Nanobody design against a TfoX N-terminal domain

The target is a TfoX N-terminal domain-containing protein from unclassified Candidatus Gracilibacteria, and the sequence may be just one domain of it. The site spans several strands, their neighboring loops and a short stretch of helix.

Target sequence: MKNQFPAFLEYFYYDILRDEARFSVKKLFGEWGIFENDKIFAICHDGEIFFRKNKFLDQSQENQFFYFGKGKKVFLPYFRVDEDIFEDFELLEKYISASVENKI

Starting nanobody: QVKLQESGGGLVQPGESLTLSCAVSVRISSSWLLGWYRQAPGKQREMVASIGGDGYAEYLDSVKGRFTVSRDNTKNTVKLQMNSLKPEDTAIYYCNALDLADPDNNQYWGQGTQVTVSS

All structures and outcomes here are computed, and none has been confirmed by experiment. Residues are numbered sequentially along each chain, without an antibody numbering scheme. Every mutation is in the binder, and each variant is built on and compared with the reference, the best design up to that point.

1. Binder Asn105 in CDR3 rests against target Arg52 and hydrogen-bonds to the backbone of target Val100. What does N105W do?

Prediction: The variant is expected to bind far worse and is dropped. It has no reliable pose from which to read new contacts. A bulky indole probably cannot take the place of a small amide making a close polar contact.

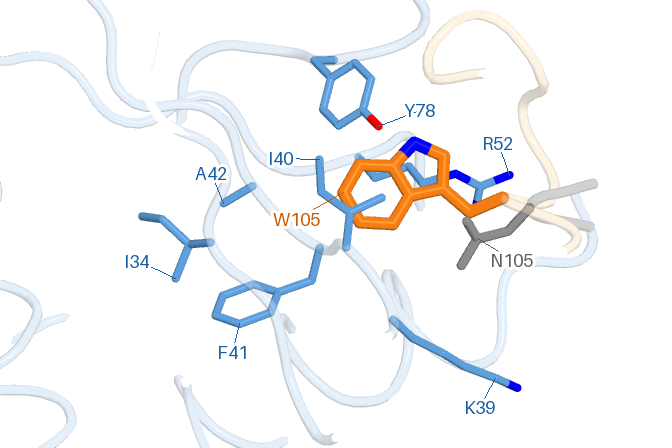
N105W laid onto the earlier design's pose near target Lys39, Ile40 and Arg52, with the old side chain gray, the new one orange and target residues blue. In every panel, a dashed line is a polar contact in that particular model; the text counts only contacts that most of the models share.

2. The side chain of binder Gln107 in CDR3 hydrogen-bonds to the backbone of target Asp38. What follows from shortening it with Q107N?

Prediction: Modelled binding is about the same, and the reference stays. Asn107 makes the same bond, so either amide appears to reach.

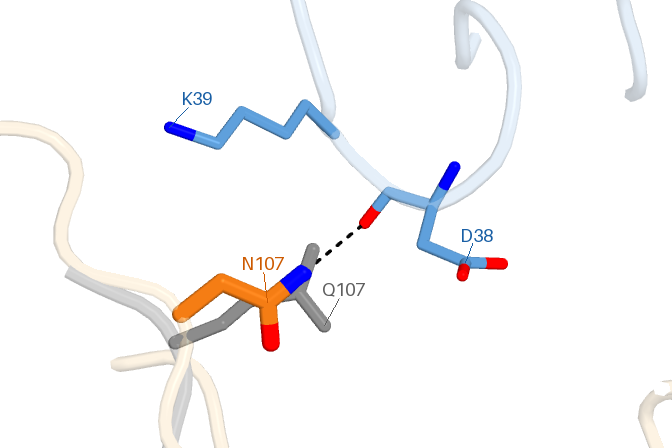
Q107N beside target Asp38 and Lys39.

3. Binder Pro103 in CDR3 hydrogen-bonds through its backbone to target Arg52. How does P103Q fare?

Prediction: No real change is expected, and proline is retained. Gln103 keeps the backbone bond, which apparently does not depend on the rigid ring.

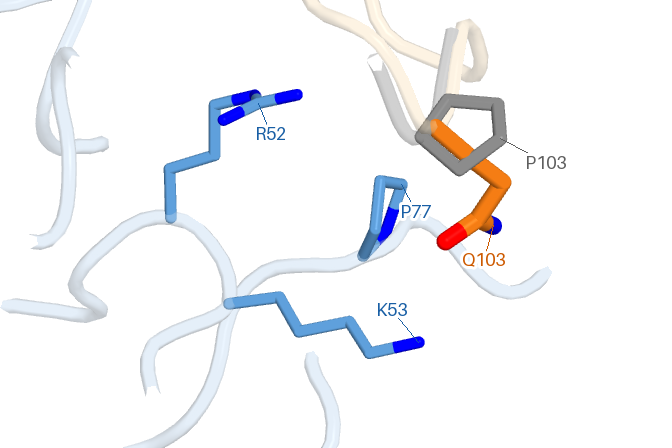
P103Q with target Arg52, Lys53 and Pro77.

4. Binder Asp102 in CDR3 also bonds to target Arg52 through its backbone. What comes of the charge reversal D102R?

Prediction: The variant is predicted to bind about as well and is not adopted. Arg102 only grazes target Arg52, while binder Asn105 gains a backbone bond with target Ile40 and binder Gln107 rearranges its bonding. Charge seems to matter little here, or the loop compensates.

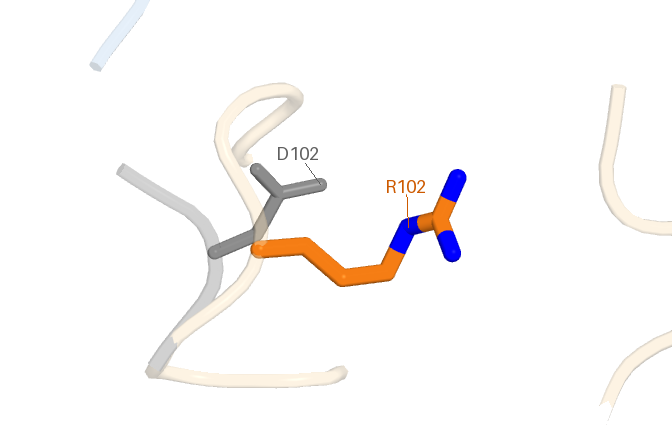
D102R, with no target residue close enough to be drawn.

5. Binder Asp54 in CDR2 touches target Phe29 and bonds to the backbone of target Gly30. Binder Leu100 in CDR3 lies against target Leu28, Phe29 and Ile40. What do D54E and L100A do together?

Prediction: Computed binding holds roughly level, and neither is kept. Glu54 still touches target Phe29 but lacks the Gly30 bond. Ala100 gives up the hydrophobic contacts and bonds through its backbone to target Tyr78. Gains may offset losses, but the separate effects are unknown.

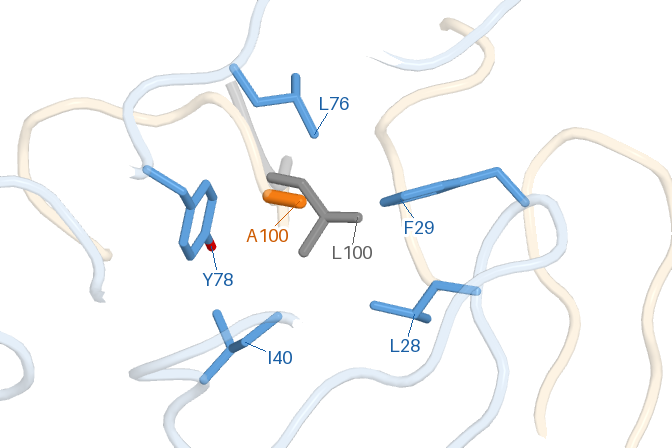
L100A among target Leu28, Phe29, Ile40, Leu76 and Tyr78.

6. Binder Leu33 in CDR1 contacts target Leu28 and Phe35. What is the effect of the smaller, more polar residue in L33T?

Prediction: Expected binding is essentially unchanged, so the reference stands. Thr33 keeps the contact with target Leu28 and loses Phe35, suggesting that leucine's full reach is unnecessary.

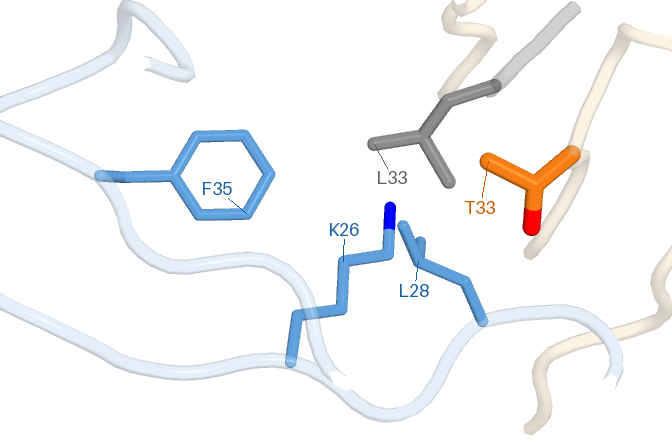
L33T near target Lys26, Leu28 and Phe35.

7. Binder Leu98 in CDR3 sits against target Phe35 and Ile40. What happens when L98A trims it to a methyl group?

Prediction: The mutation is expected to hurt and is discarded. The complex no longer has a dependable pose. Alanine is probably too short to cover this hydrophobic patch.

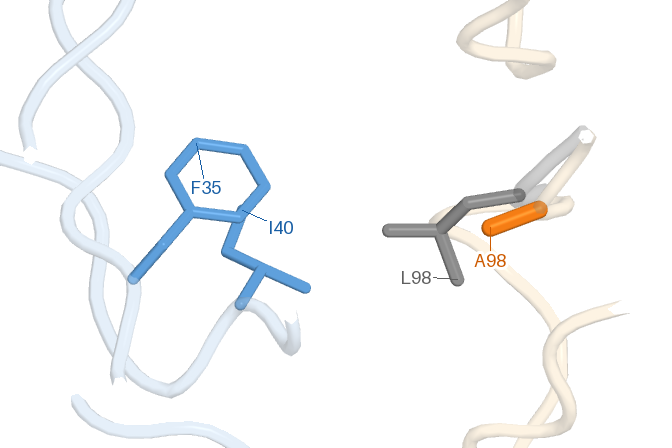
L98A facing target Phe35 and Ile40.

8. Binder Glu58 in CDR2 only brushes target Val25, Lys26 and Lys27. What does E58D, one carbon shorter with the same charge, do?

Prediction: The variant is predicted to bind better and becomes the reference. Asp58 has no consistent contact with the target in this model, so the contacts do not explain the gain.

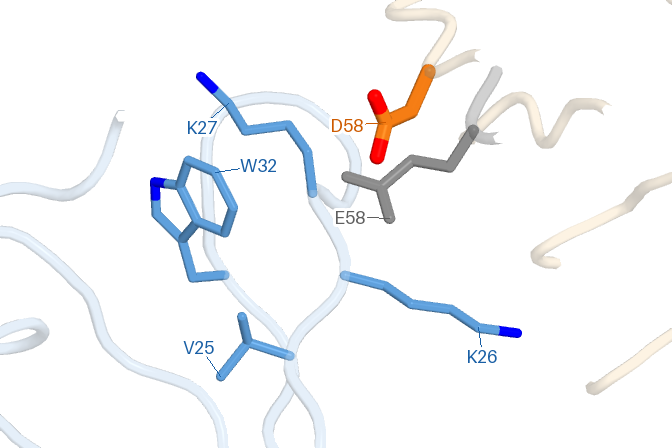
E58D near target Val25, Lys26, Lys27 and Trp32.

9. In the current reference, binder Leu33 leans on target Leu28. How does L33V compare?

Prediction: This mutation is expected to help and is carried forward. Val33 contacts both target Leu28 and Phe29. Elsewhere, binder Asp54 meets target Tyr67 and binder Asn106 bonds to target Lys39, while binder Leu100 leaves target Leu28. Valine has much the shape of threonine without its hydroxyl, so a compact, wholly nonpolar residue may suit this surface best, although the two were tried on different references.

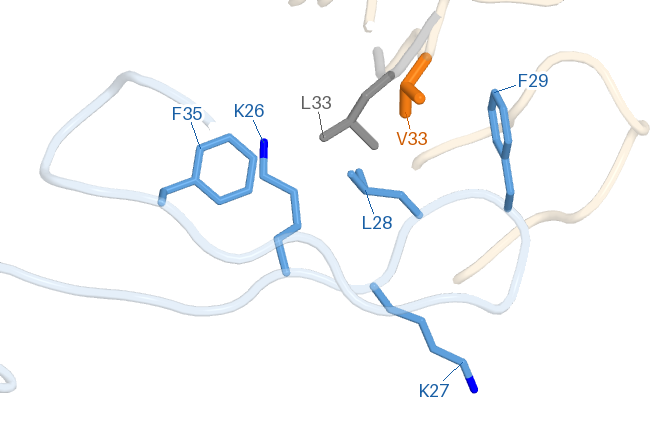
L33V with target Leu28, Phe29 and Phe35.

10. Binder Asn106 in CDR3 now hydrogen-bonds to target Lys39. What does N106T bring?

Prediction: Far weaker binding is predicted, and asparagine stays. Thr106 bonds to the backbone of target Asp38 instead. Binder Asp104 gains a salt bridge with target Lys39, but binder Leu100, Ala101 and Pro103 lose contacts with target Tyr78, Pro77 and Ile104, respectively. The shorter, branched residue probably unsettles much of the loop.

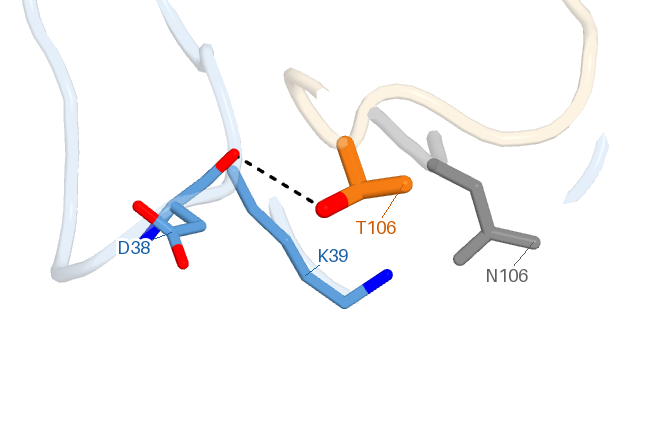
N106T beside target Asp38 and Lys39.

11. Binder Leu100 now nestles against target Phe29 and Leu76, with a backbone bond to target Tyr78. What is the result of the aromatic mutation L100F?

Prediction: The variant is expected to bind much worse and is set aside. Phe100 touches target Leu28, Phe29, Ile40, Ile43, Leu76 and Tyr78, yet the backbone bond disappears, as does the contact of binder Ala101 with target Pro77. The ring may displace the loop, whereas both leucine and alanine can allow that bond. Touching more residues need not mean fitting better.

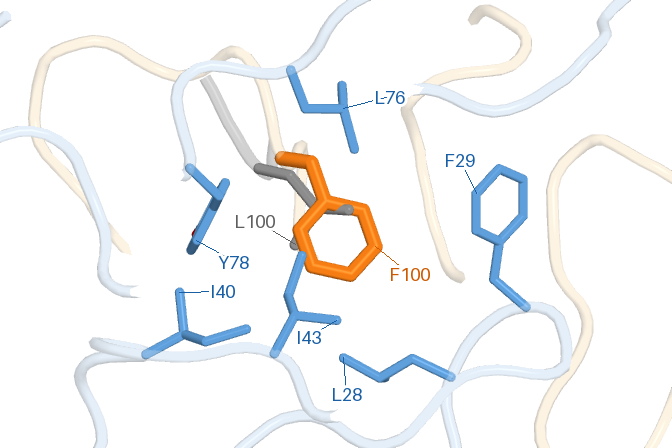
L100F among target Leu28, Phe29, Ile40, Ile43, Leu76 and Tyr78.

12. Binder Ser31 in CDR1 makes glancing contact with target Tyr67 and Leu76. What does the added methyl of S31T do?

Prediction: It makes no appreciable difference to modelled binding and is not kept. Thr31 settles against target Leu76, but that small contact seems to add little.

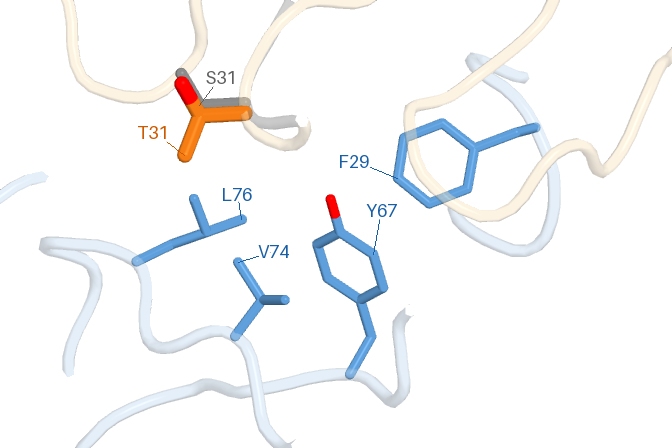
S31T near target Phe29, Tyr67, Val74 and Leu76.

13. Binder Ser30 in CDR1 bonds to target Tyr67 through both backbone and side chain, and binder Leu98 contacts target Phe35. How do S30T and L98F fare together?

Prediction: The pair is expected to hurt badly, and the reference holds. Thr30 keeps only the side-chain bond, and Phe98 contacts target Phe35 and Ile40. The pose shifts, separating binder Val33 from target Phe29 and binder Asp54 from target Tyr67. Extra bulk may push the binder out of place, but neither mutation can be singled out.

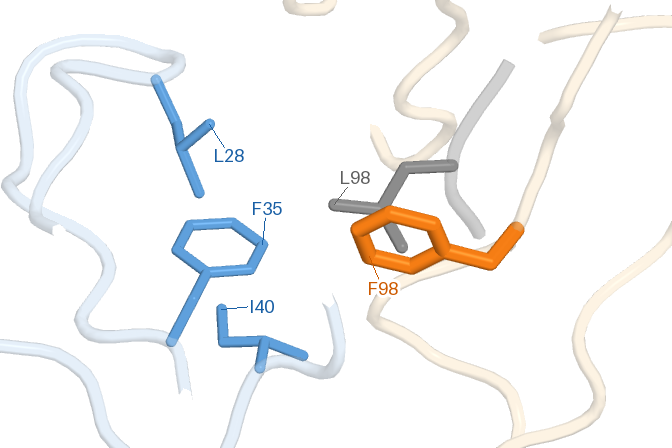
L98F facing target Leu28, Phe35 and Ile40.

14. Binder Asp54 lies against target Phe29 and Tyr67, while binder Asn96 in CDR3 scarcely reaches target Lys26. What comes of combining D54N with N96Y?

Prediction: Binding is predicted to improve, and both enter the reference. Asn54 stays against target Tyr67 and bonds to the backbone of target Phe29. Tyr96 only skims target Lys26, Leu28 and Phe35. Binder Asp58 gains bonds to the target backbone at Phe29 and Gly30, though binder Tyr37 and Pro103 lose bonds. Unlike aspartate, asparagine can donate a side-chain hydrogen bond, which may help seat CDR2, but the credit belongs to the pair.

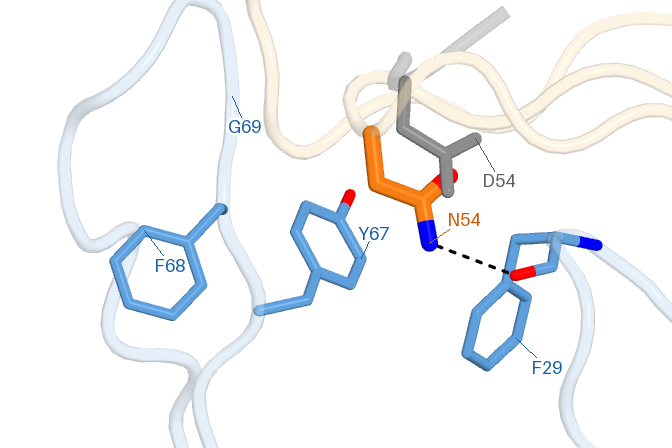
D54N with target Phe29, Tyr67, Phe68 and Gly69.

15. Binder Asp58 now forms a salt bridge with target Lys27 as well as its bonds to the target backbone, and the backbone of binder Pro103 bonds to target Asn102. What do D58I and P103L do?

Prediction: This variant is predicted to bind far worse, and both are rejected. Ile58 touches target Lys27 and Phe29 but cannot make the polar interactions, and binder Asn54 loses its bond to target Phe29. The backbone of Leu103 bonds to target Arg52. Losing the carboxylate is a plausible cause, since position 103 tolerated glutamine earlier, but neither mutation is tested alone.

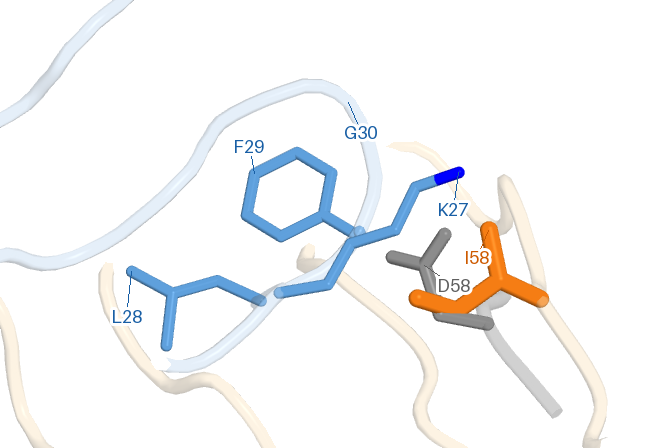
D58I beside target Lys27, Leu28, Phe29 and Gly30.

16. Binder Ser30 now touches target Val74 and bonds through its backbone to target Tyr67. What is the effect of adding a charge with S30D?

Prediction: The variant is expected to bind better and takes over as the reference. Asp30 keeps the backbone bond and loses the Val74 contact. In CDR3, binder Pro103 regains bonds with target Arg52 and Ile104, and binder Asp104 forms a salt bridge with target Lys103, while some other contacts lapse. Nearby target Lys70 might favor a negative charge, but no salt bridge to it appears, so the cause is uncertain.

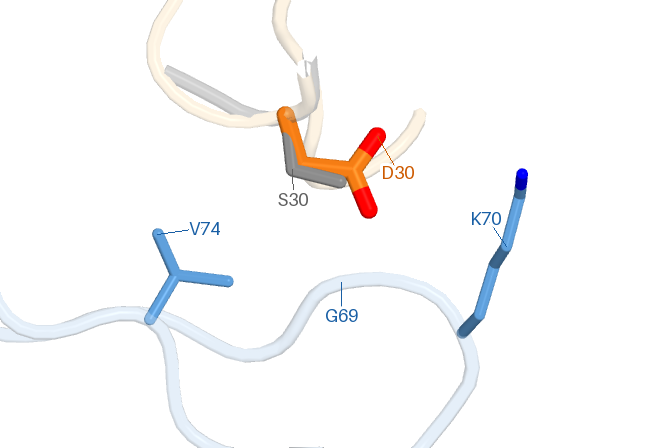
S30D near target Gly69, Lys70 and Val74.

17. Binder Gly52 in CDR2 lies just within reach of target Leu28 and Phe29. What happens with the long, charged side chain of G52R?

Prediction: A large loss of binding is predicted, so glycine remains. Arg52 of the binder contacts target Phe29 and Tyr67 and forms a salt bridge with target Glu31. However, binder Asn54 and Asp58 lose their bonds to the backbone of target Phe29, and binder Tyr56 leaves target Gly30. Arginine probably pries CDR2 from a loop that glycine lets it approach closely.

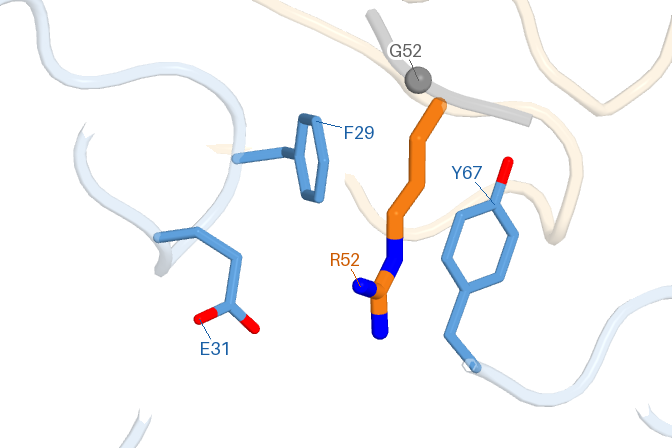
G52R with target Phe29, Glu31 and Tyr67.

18. Binder Tyr96 now rests on target Leu28. What does removing its hydroxyl with Y96F do?

Prediction: Computed binding is much the same, and tyrosine is retained. Phe96 has no lasting target contact, while binder Met47 meets target Leu28 and binder Tyr37 regains its bond to target Lys26. The hydroxyl appears dispensable, perhaps because these framework residues compensate.

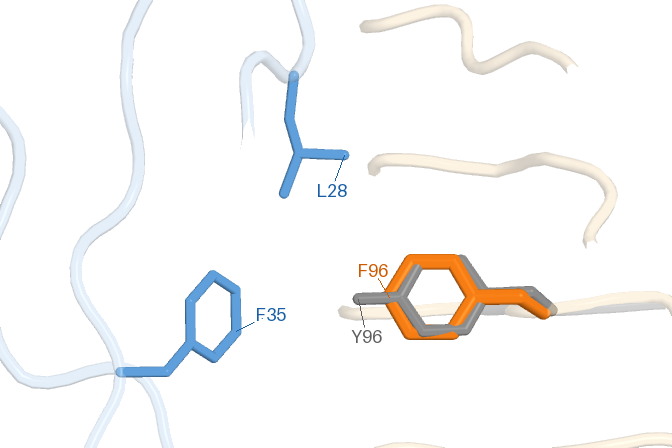
Y96F near target Leu28 and Phe35.

The best design overall is variant 16, which carries S30D, L33V, D54N, E58D and N96Y. It is predicted to bind far better than the starting nanobody, and its modelled interface is confident.

Final nanobody: QVKLQESGGGLVQPGESLTLSCAVSVRISDSWVLGWYRQAPGKQREMVASIGGNGYADYLDSVKGRFTVSRDNTKNTVKLQMNSLKPEDTAIYYCYALDLADPDNNQYWGQGTQVTVSS

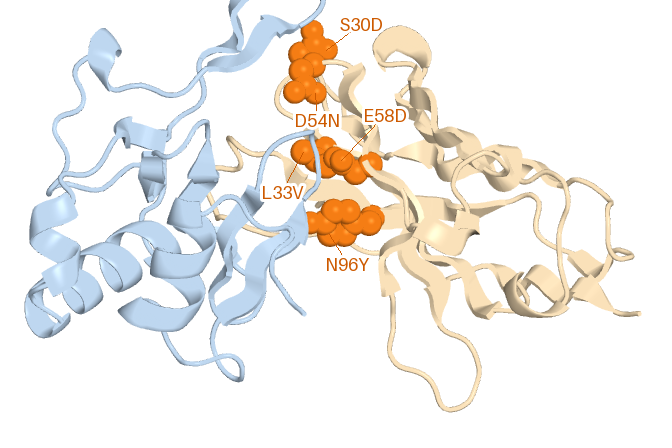
The whole final complex, with the target pale blue, the binder pale orange and the side chains that differ from the start as orange spheres.

On the target's hydrophobic surface, the predictions favor aliphatic side chains of modest size: binder Val33 against target Leu28 and Phe29, binder Leu98 against target Phe35 and Ile40, and binder Leu100 among target Phe29, Tyr67, Leu76 and Tyr78. They disfavor alanine at 98 and phenylalanine at 100. Phenylalanine at 98 is suspect, though tried only in a pair.

Around that surface, they favor short polar residues. Binder Asn54 and Asp58 bond to the backbone of the target's Phe29–Gly30 loop, with Gly52 apparently leaving them room, and binder Asp30 is preferred beside target Tyr67. In CDR3, binder Asn105 bonds to the target backbone at Ile40 and Val100, and binder Asn106 to target Lys39. Binder positions 31, 96, 102, 103 and 107 tolerate the single mutations tried on the way, apart from 96 needing the qualification that only tyrosine and phenylalanine are compared directly.

The predictions argue against bulk at binder positions 52 and 105, threonine at 106 and probably a nonpolar residue at 58. Above all, they disfavor new contacts won at the cost of the hydrogen bonds that seat CDR2 and CDR3.